Biochemist: The target is the small subunit of acetolactate synthase 2 from Spongiibacter, or possibly one domain of it. Where does the binder sit?

Structural biologist: On a surface made mostly of strands and neighbouring loops, which this 84-residue minibinder meets with its second and third helices. All structures and outcomes here are computed from modelled interfaces, not measured.

Biochemist: The target sequence is: MFNSEQRFLLHYRAGSLANVLERLKLHGYAVEKTNATFLQITLRLNSEEKLHQLQQIDAITAVSLAPMQSSIYK

The starting binder is: SSEEIEELIKEVRKLIRELRRLKRKLEKAASKYSTQKENTIKMVDITIEAAIEVIKSRDKTKLEEALIFLKERRDYARYLLKNQ

Predicted starting complex, target first:
Amino acid sequence: MFNSEQRFLLHYRAGSLANVLERLKLHGYAVEKTNATFLQITLRLNSEEKLHQLQQIDAITAVSLAPMQSSIYK
Amino acid sequence: SSEEIEELIKEVRKLIRELRRLKRKLEKAASKYSTQKENTIKMVDITIEAAIEVIKSRDKTKLEEALIFLKERRDYARYLLKNQ
């Protein structure tokens, strides 16, 4: 399943964005964008171990796949 | 402009209704691998809750961002239902 990069959507606890971003940067995660309104971060992973490590961050409350958009349909 | 905001709110509400329907379909689907399904259902709930607050805010920029994120969640939910 993880032979190529996949995009993930994370939900984080209110007030923890800076802490989460710092943790993600320190561990080498490739953050694409953030949305403070939805308390969500988009990042790319190609490792199941990095996904498990990500889920261990206390301030991250949900993780879901965020598929690449539009090119599939056109 | 107030007219632009009302149009955005209508679109956001339409996507919320669509996501609720897709969520119900995901809950009923006989899925052999349920981890992605459960995570998607949870994320849909979280996204809907935030979108309702965005409607209340009447903030044009937040509404435009909400449309993008709601569409991404809709597309993924549709994908899971199609490719179970």

Each variant is compared with its parent, the best design so far. What about Phe69Leu with Arg73Glu? Both original residues, on the binder's helix 3, rest against target Leu9.

Structural biologist: Predicted binding is reduced, and the parent stays. No reliable pose emerges, and the two replacements' effects cannot be separated.

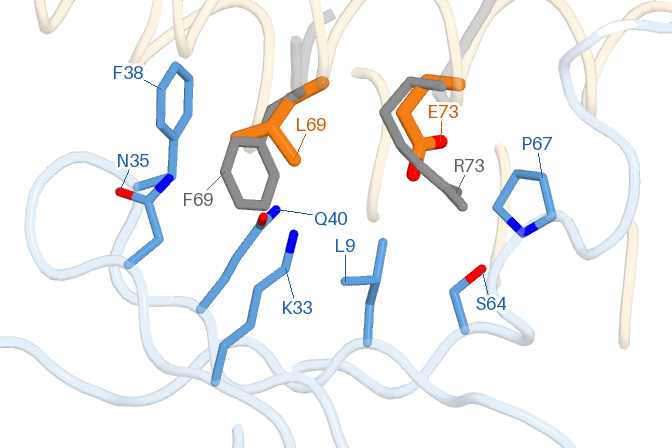
Phe69Leu and Arg73Glu near target Leu9, Phe38 and Ser64, with old side chains gray, new ones orange and target residues blue. These views use one predicted model apiece and draw its polar contacts as dashes; a bond that most other predictions lack is treated as absent in the text.

Biochemist: And Glu65Asn with Phe69Val? On helix 3, Glu65 only grazes target Asn35 and Thr37, while Phe69 contacts Leu9.

Structural biologist: Predicted binding is improved, so both are kept. Asn65 hydrogen-bonds to target Asn35, and binder Val69 and Val54 now meet target Phe38. The polar pairing or the hydrophobic packing could be responsible, or both.

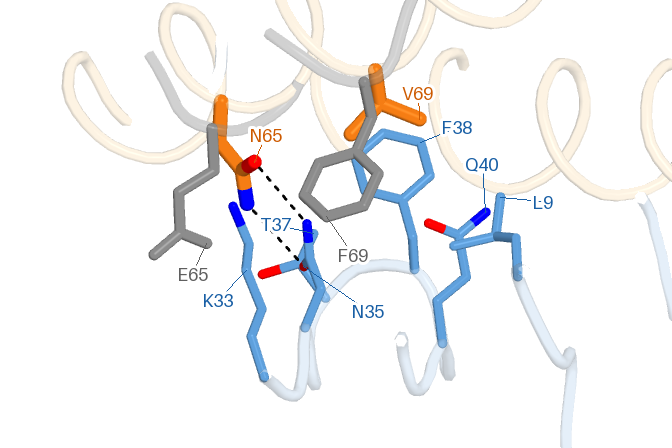
Phe69Val and Glu65Asn with target Leu9, Asn35, Thr37 and Phe38.

Biochemist: What does Tyr79Glu do? This helix 3 tyrosine has no consistent contact with the target.

Structural biologist: It leaves predicted binding essentially unchanged, and the parent is retained. The glutamate finds no lasting partner either.

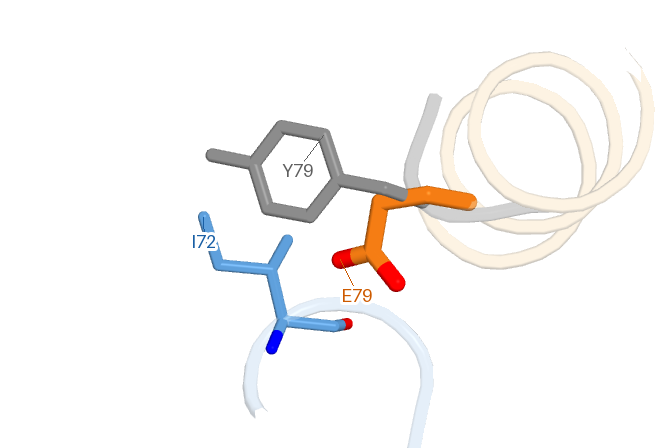
Tyr79Glu with target Ile72.

Biochemist: How about Lys42Tyr, on helix 2? The lysine hydrogen-bonds to the backbone of target Thr61 and lies against Ala62.

Structural biologist: Predicted binding is sharply reduced, with no dependable pose. A rigid ring probably cannot stand in for a flexible chain whose amino tip reaches the backbone.

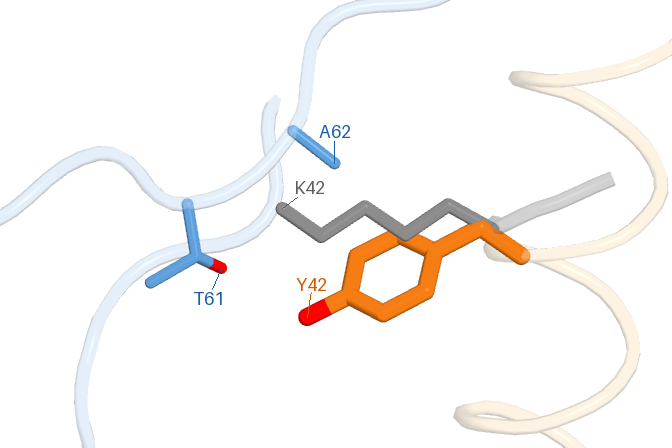
Lys42Tyr with target Thr61 and Ala62.

Biochemist: And Ala51Lys? That helix 2 alanine touches target Phe38.

Structural biologist: Here predicted binding is greatly reduced, and the binder's placement becomes uncertain. A long, charged side chain likely fits poorly where a methyl group meets the ring.

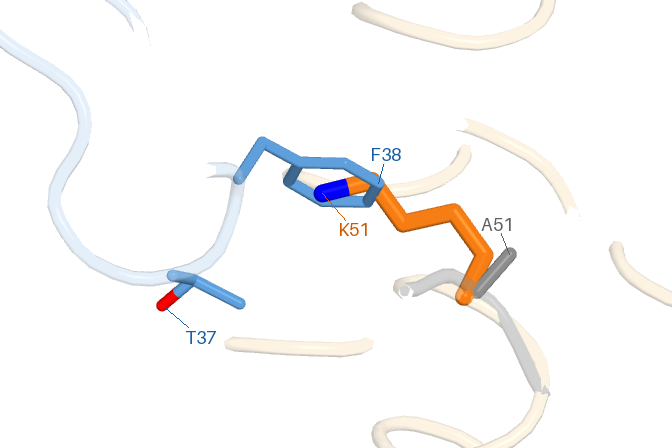
Ala51Lys, laid onto the parent's pose, with target Thr37 and Phe38.

Biochemist: What about Met43Gln? From helix 2, the methionine spans target Leu9, His11, Ala62, Val63 and Ser64.

Structural biologist: The variant has much reduced predicted binding and no trustworthy pose. Glutamine has similar reach, but its amide is presumably too polar to be buried against these strands.

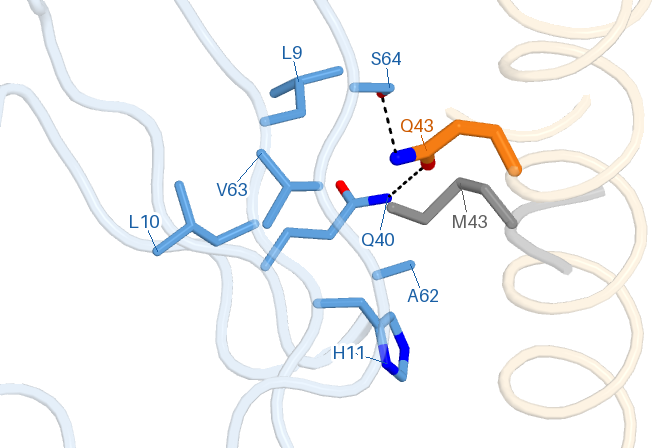
Met43Gln with target Leu9, His11, Ala62, Val63 and Ser64.

Biochemist: And Lys62Thr, on helix 3, where the lysine just brushes target Thr37?

Structural biologist: Predicted binding is strongly reduced, and no clear pose is found. So light a contact doesn't explain that; the lost charge or threonine's poor fit in helices might matter.

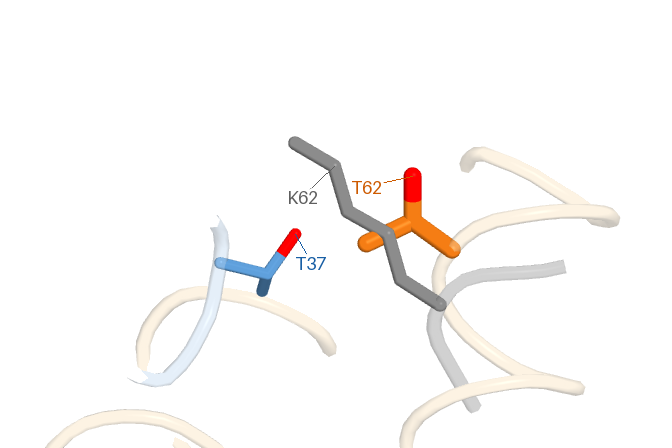
Lys62Thr with target Thr37.

Biochemist: What happens with Asn39Gln? The helix 2 asparagine hydrogen-bonds to the backbone of target Val63.

Structural biologist: This improves predicted binding and becomes the parent. Gln39 keeps the hydrogen bond and also packs against Val63, though binder Met43 loses touch with that residue. The extra methylene probably adds contact while preserving the amide.

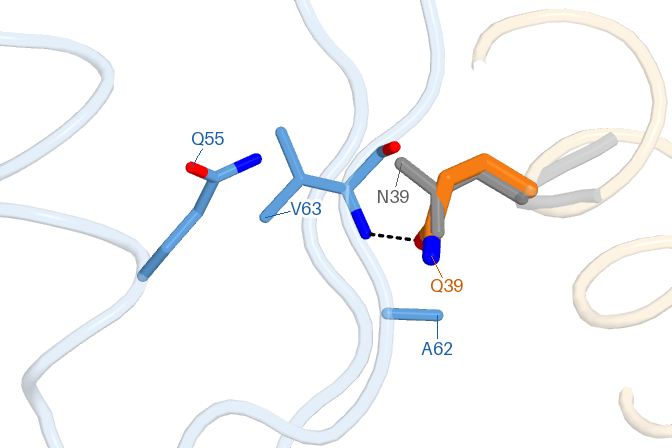
Asn39Gln with target Gln55, Ala62 and Val63.

Biochemist: What does Tyr79Glu do in this parent? The tyrosine still lacks a regular target partner.

Structural biologist: This time predicted binding is greatly reduced. Glu79 again makes no persistent contact, so the contacts don't explain the difference. A replacement tolerated in one parent need not be in another.

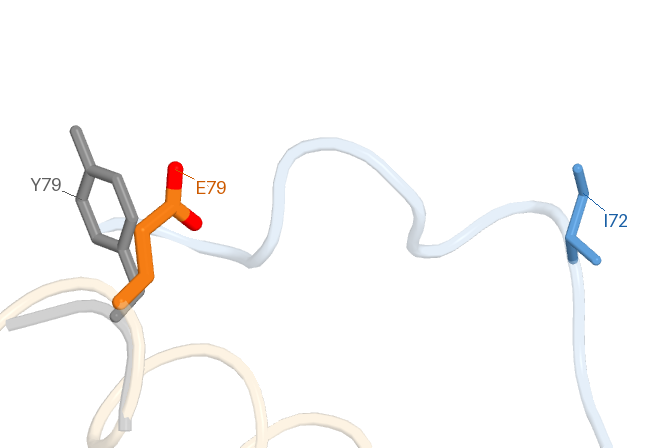
Tyr79Glu with target Ile72.

Biochemist: And Glu72Ser? In the parent, this helix 3 glutamate leans on target Tyr73.

Structural biologist: Predicted binding is reduced by a wide margin, leaving no convincing pose. Serine may be too short to reach the target's C-terminal loop, and it also removes a charge.

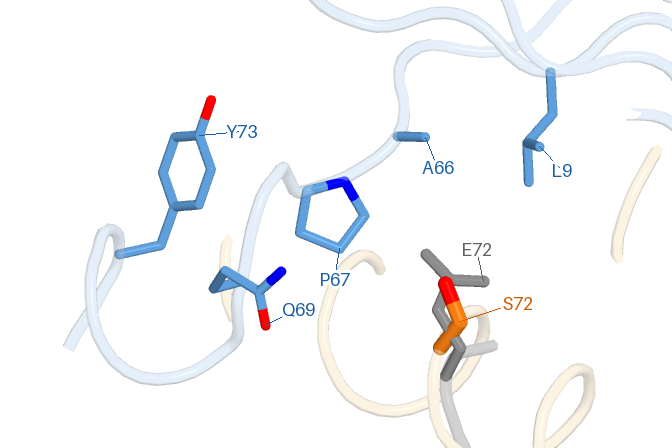
Glu72Ser with target Pro67, Gln69 and Tyr73.

Biochemist: How about Lys42Leu? The lysine still bonds to target Thr61's backbone and contacts Ala62.

Structural biologist: As with tyrosine, predicted binding is heavily reduced and the pose is unresolved. Leucine offers hydrophobic surface but no donor, which suggests that lysine's reach and polar tip matter.

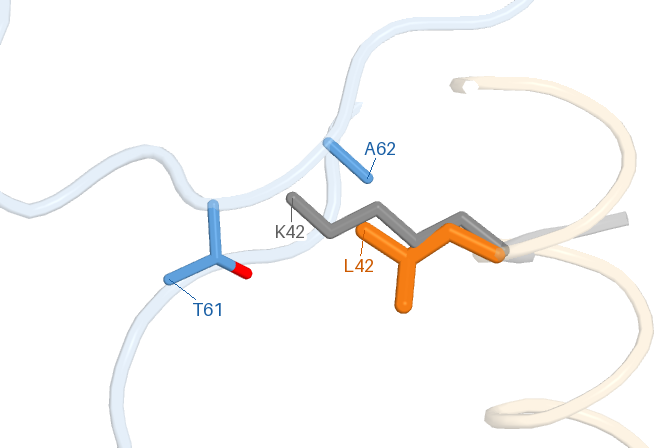
Lys42Leu with target Thr61 and Ala62.

Biochemist: And Asn65Met with Arg73Lys? Asn65 hydrogen-bonds to target Asn35. Arg73 lies on Leu9 and hydrogen-bonds to Ser64 and the Leu65 backbone.

Structural biologist: Together they give greatly reduced predicted binding. Met65 rests on target Thr37 and Phe38, while Lys73 keeps Leu9 but bonds to Gln40 instead. Binder Met43 regains Val63, but Lys42 loses Thr61 and Ala62. The lost hydrogen bonds may outweigh the new contacts, though neither replacement can be singled out.

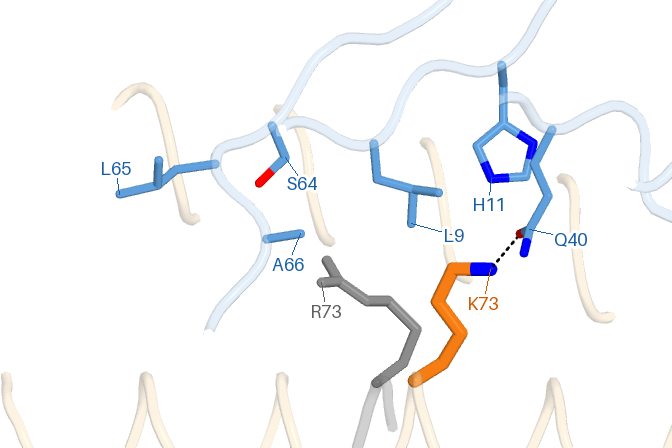
Arg73Lys with target Leu9, Gln40, Ser64 and Leu65.

Biochemist: What about Ala50Thr, on helix 2? The alanine sits against target Phe38.

Structural biologist: Predicted binding is improved, and the replacement is carried forward. Thr50 has the same partner, so the contacts don't show why; its slightly greater bulk may fit the ring more snugly.

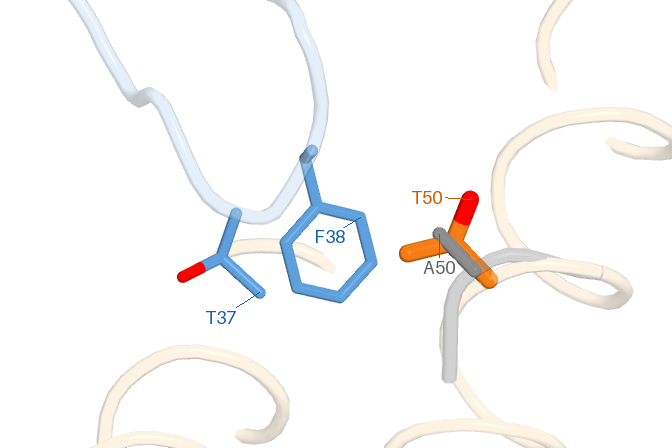
Ala50Thr with target Thr37 and Phe38.

Biochemist: And Thr47Ile? This helix 2 threonine also contacts target Phe38.

Structural biologist: With improved predicted binding, this is the new parent. Ile47 stays on Phe38, where a larger, nonpolar side chain plausibly suits the ring. Elsewhere, binder Met43 recovers target Val63, and Gln39 picks up Ser64 while losing its backbone hydrogen bond.

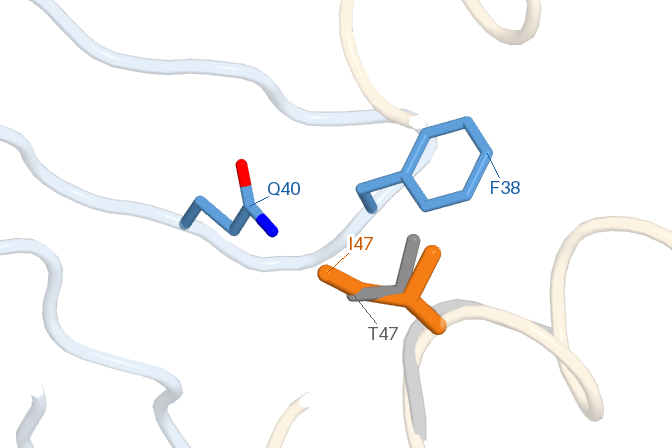
Thr47Ile with target Phe38 and Gln40.

Biochemist: What does Arg73Gln do? The arginine hydrogen-bonds to target Ser64 and the backbone of Leu65.

Structural biologist: It reduces predicted binding. Gln73 merely skims target Leu9, binder Val54 loses Phe38, and binder Tyr79 loses a contact with Met68 that it makes in this parent. Arginine's length and branched donor group seem hard to replace, which also fits the glutamate and lysine variants.

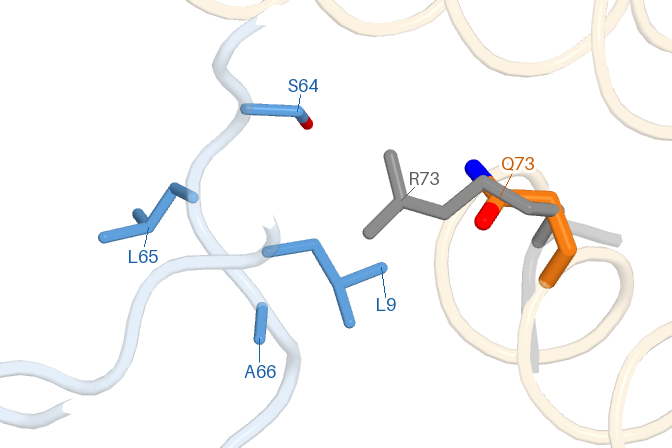
Arg73Gln with target Leu9, Ser64 and Leu65.

Biochemist: And Met43Val? The methionine covers target Leu9, His11 and Ala62 through Ser64.

Structural biologist: Predicted binding is reduced. Val43 reaches only His11, although binder Gln39 regains its bond to Val63's backbone and Arg73 touches Leu9 again. Taken with glutamine, this suggests the position needs both length and hydrophobicity.

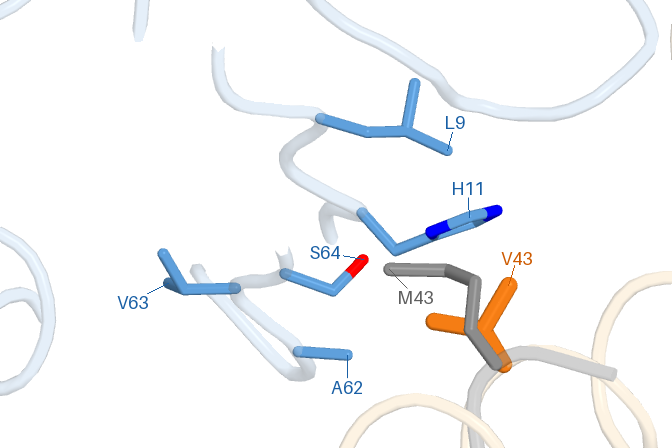
Met43Val with target Leu9, His11, Ala62, Val63 and Ser64.

Biochemist: Which design is best overall?

Structural biologist: The one carrying Asn39Gln, Thr47Ile, Ala50Thr, Glu65Asn and Phe69Val. Its predicted binding is greatly improved over the start, and its interface is modelled with confidence.

Its sequence is: SSEEIEELIKEVRKLIRELRRLKRKLEKAASKYSTQKEQTIKMVDIIIETAIEVIKSRDKTKLENALIVLKERRDYARYLLKNQ

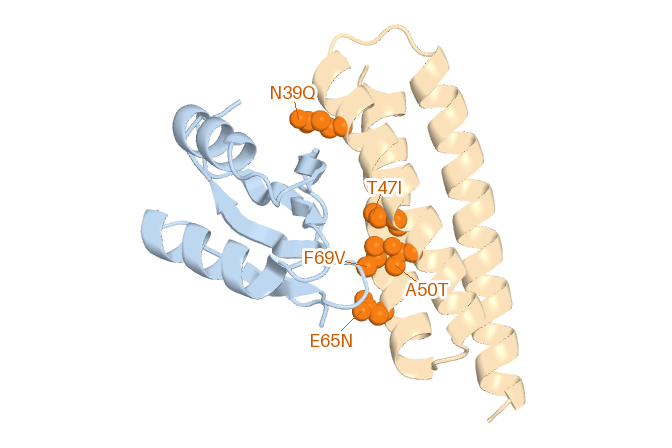
The whole final complex, with the target pale blue, the binder pale orange and side chains that differ from the start as orange spheres.

Biochemist: So what does this target want from a binder?

Structural biologist: The predictions favor surrounding target Phe38 with small to medium, largely nonpolar side chains: the binder's Ile47, Thr50, Ala51, Val54, Ala66 and Val69. On the target's strands, they favor a long hydrophobic side chain at binder position 43, with Gln39 packing on target Val63 and Ser64.

They also favor hydrogen bonds from binder Lys42 to the Thr61 backbone and from Arg73 to Ser64 and Leu65. Binder Asn65 pairs with target Asn35, though its contribution is never isolated. Binder Ile68, Glu72, Tyr76 and Tyr79 line the target's C-terminal stretch.

In these models, the things to avoid are lysine at binder position 51, a polar or short residue at 43, and replacing Lys42 or Arg73. Even Lys62, Glu72 and Tyr79 are safer left alone, since sparse contacts do not guarantee that a position is free to change.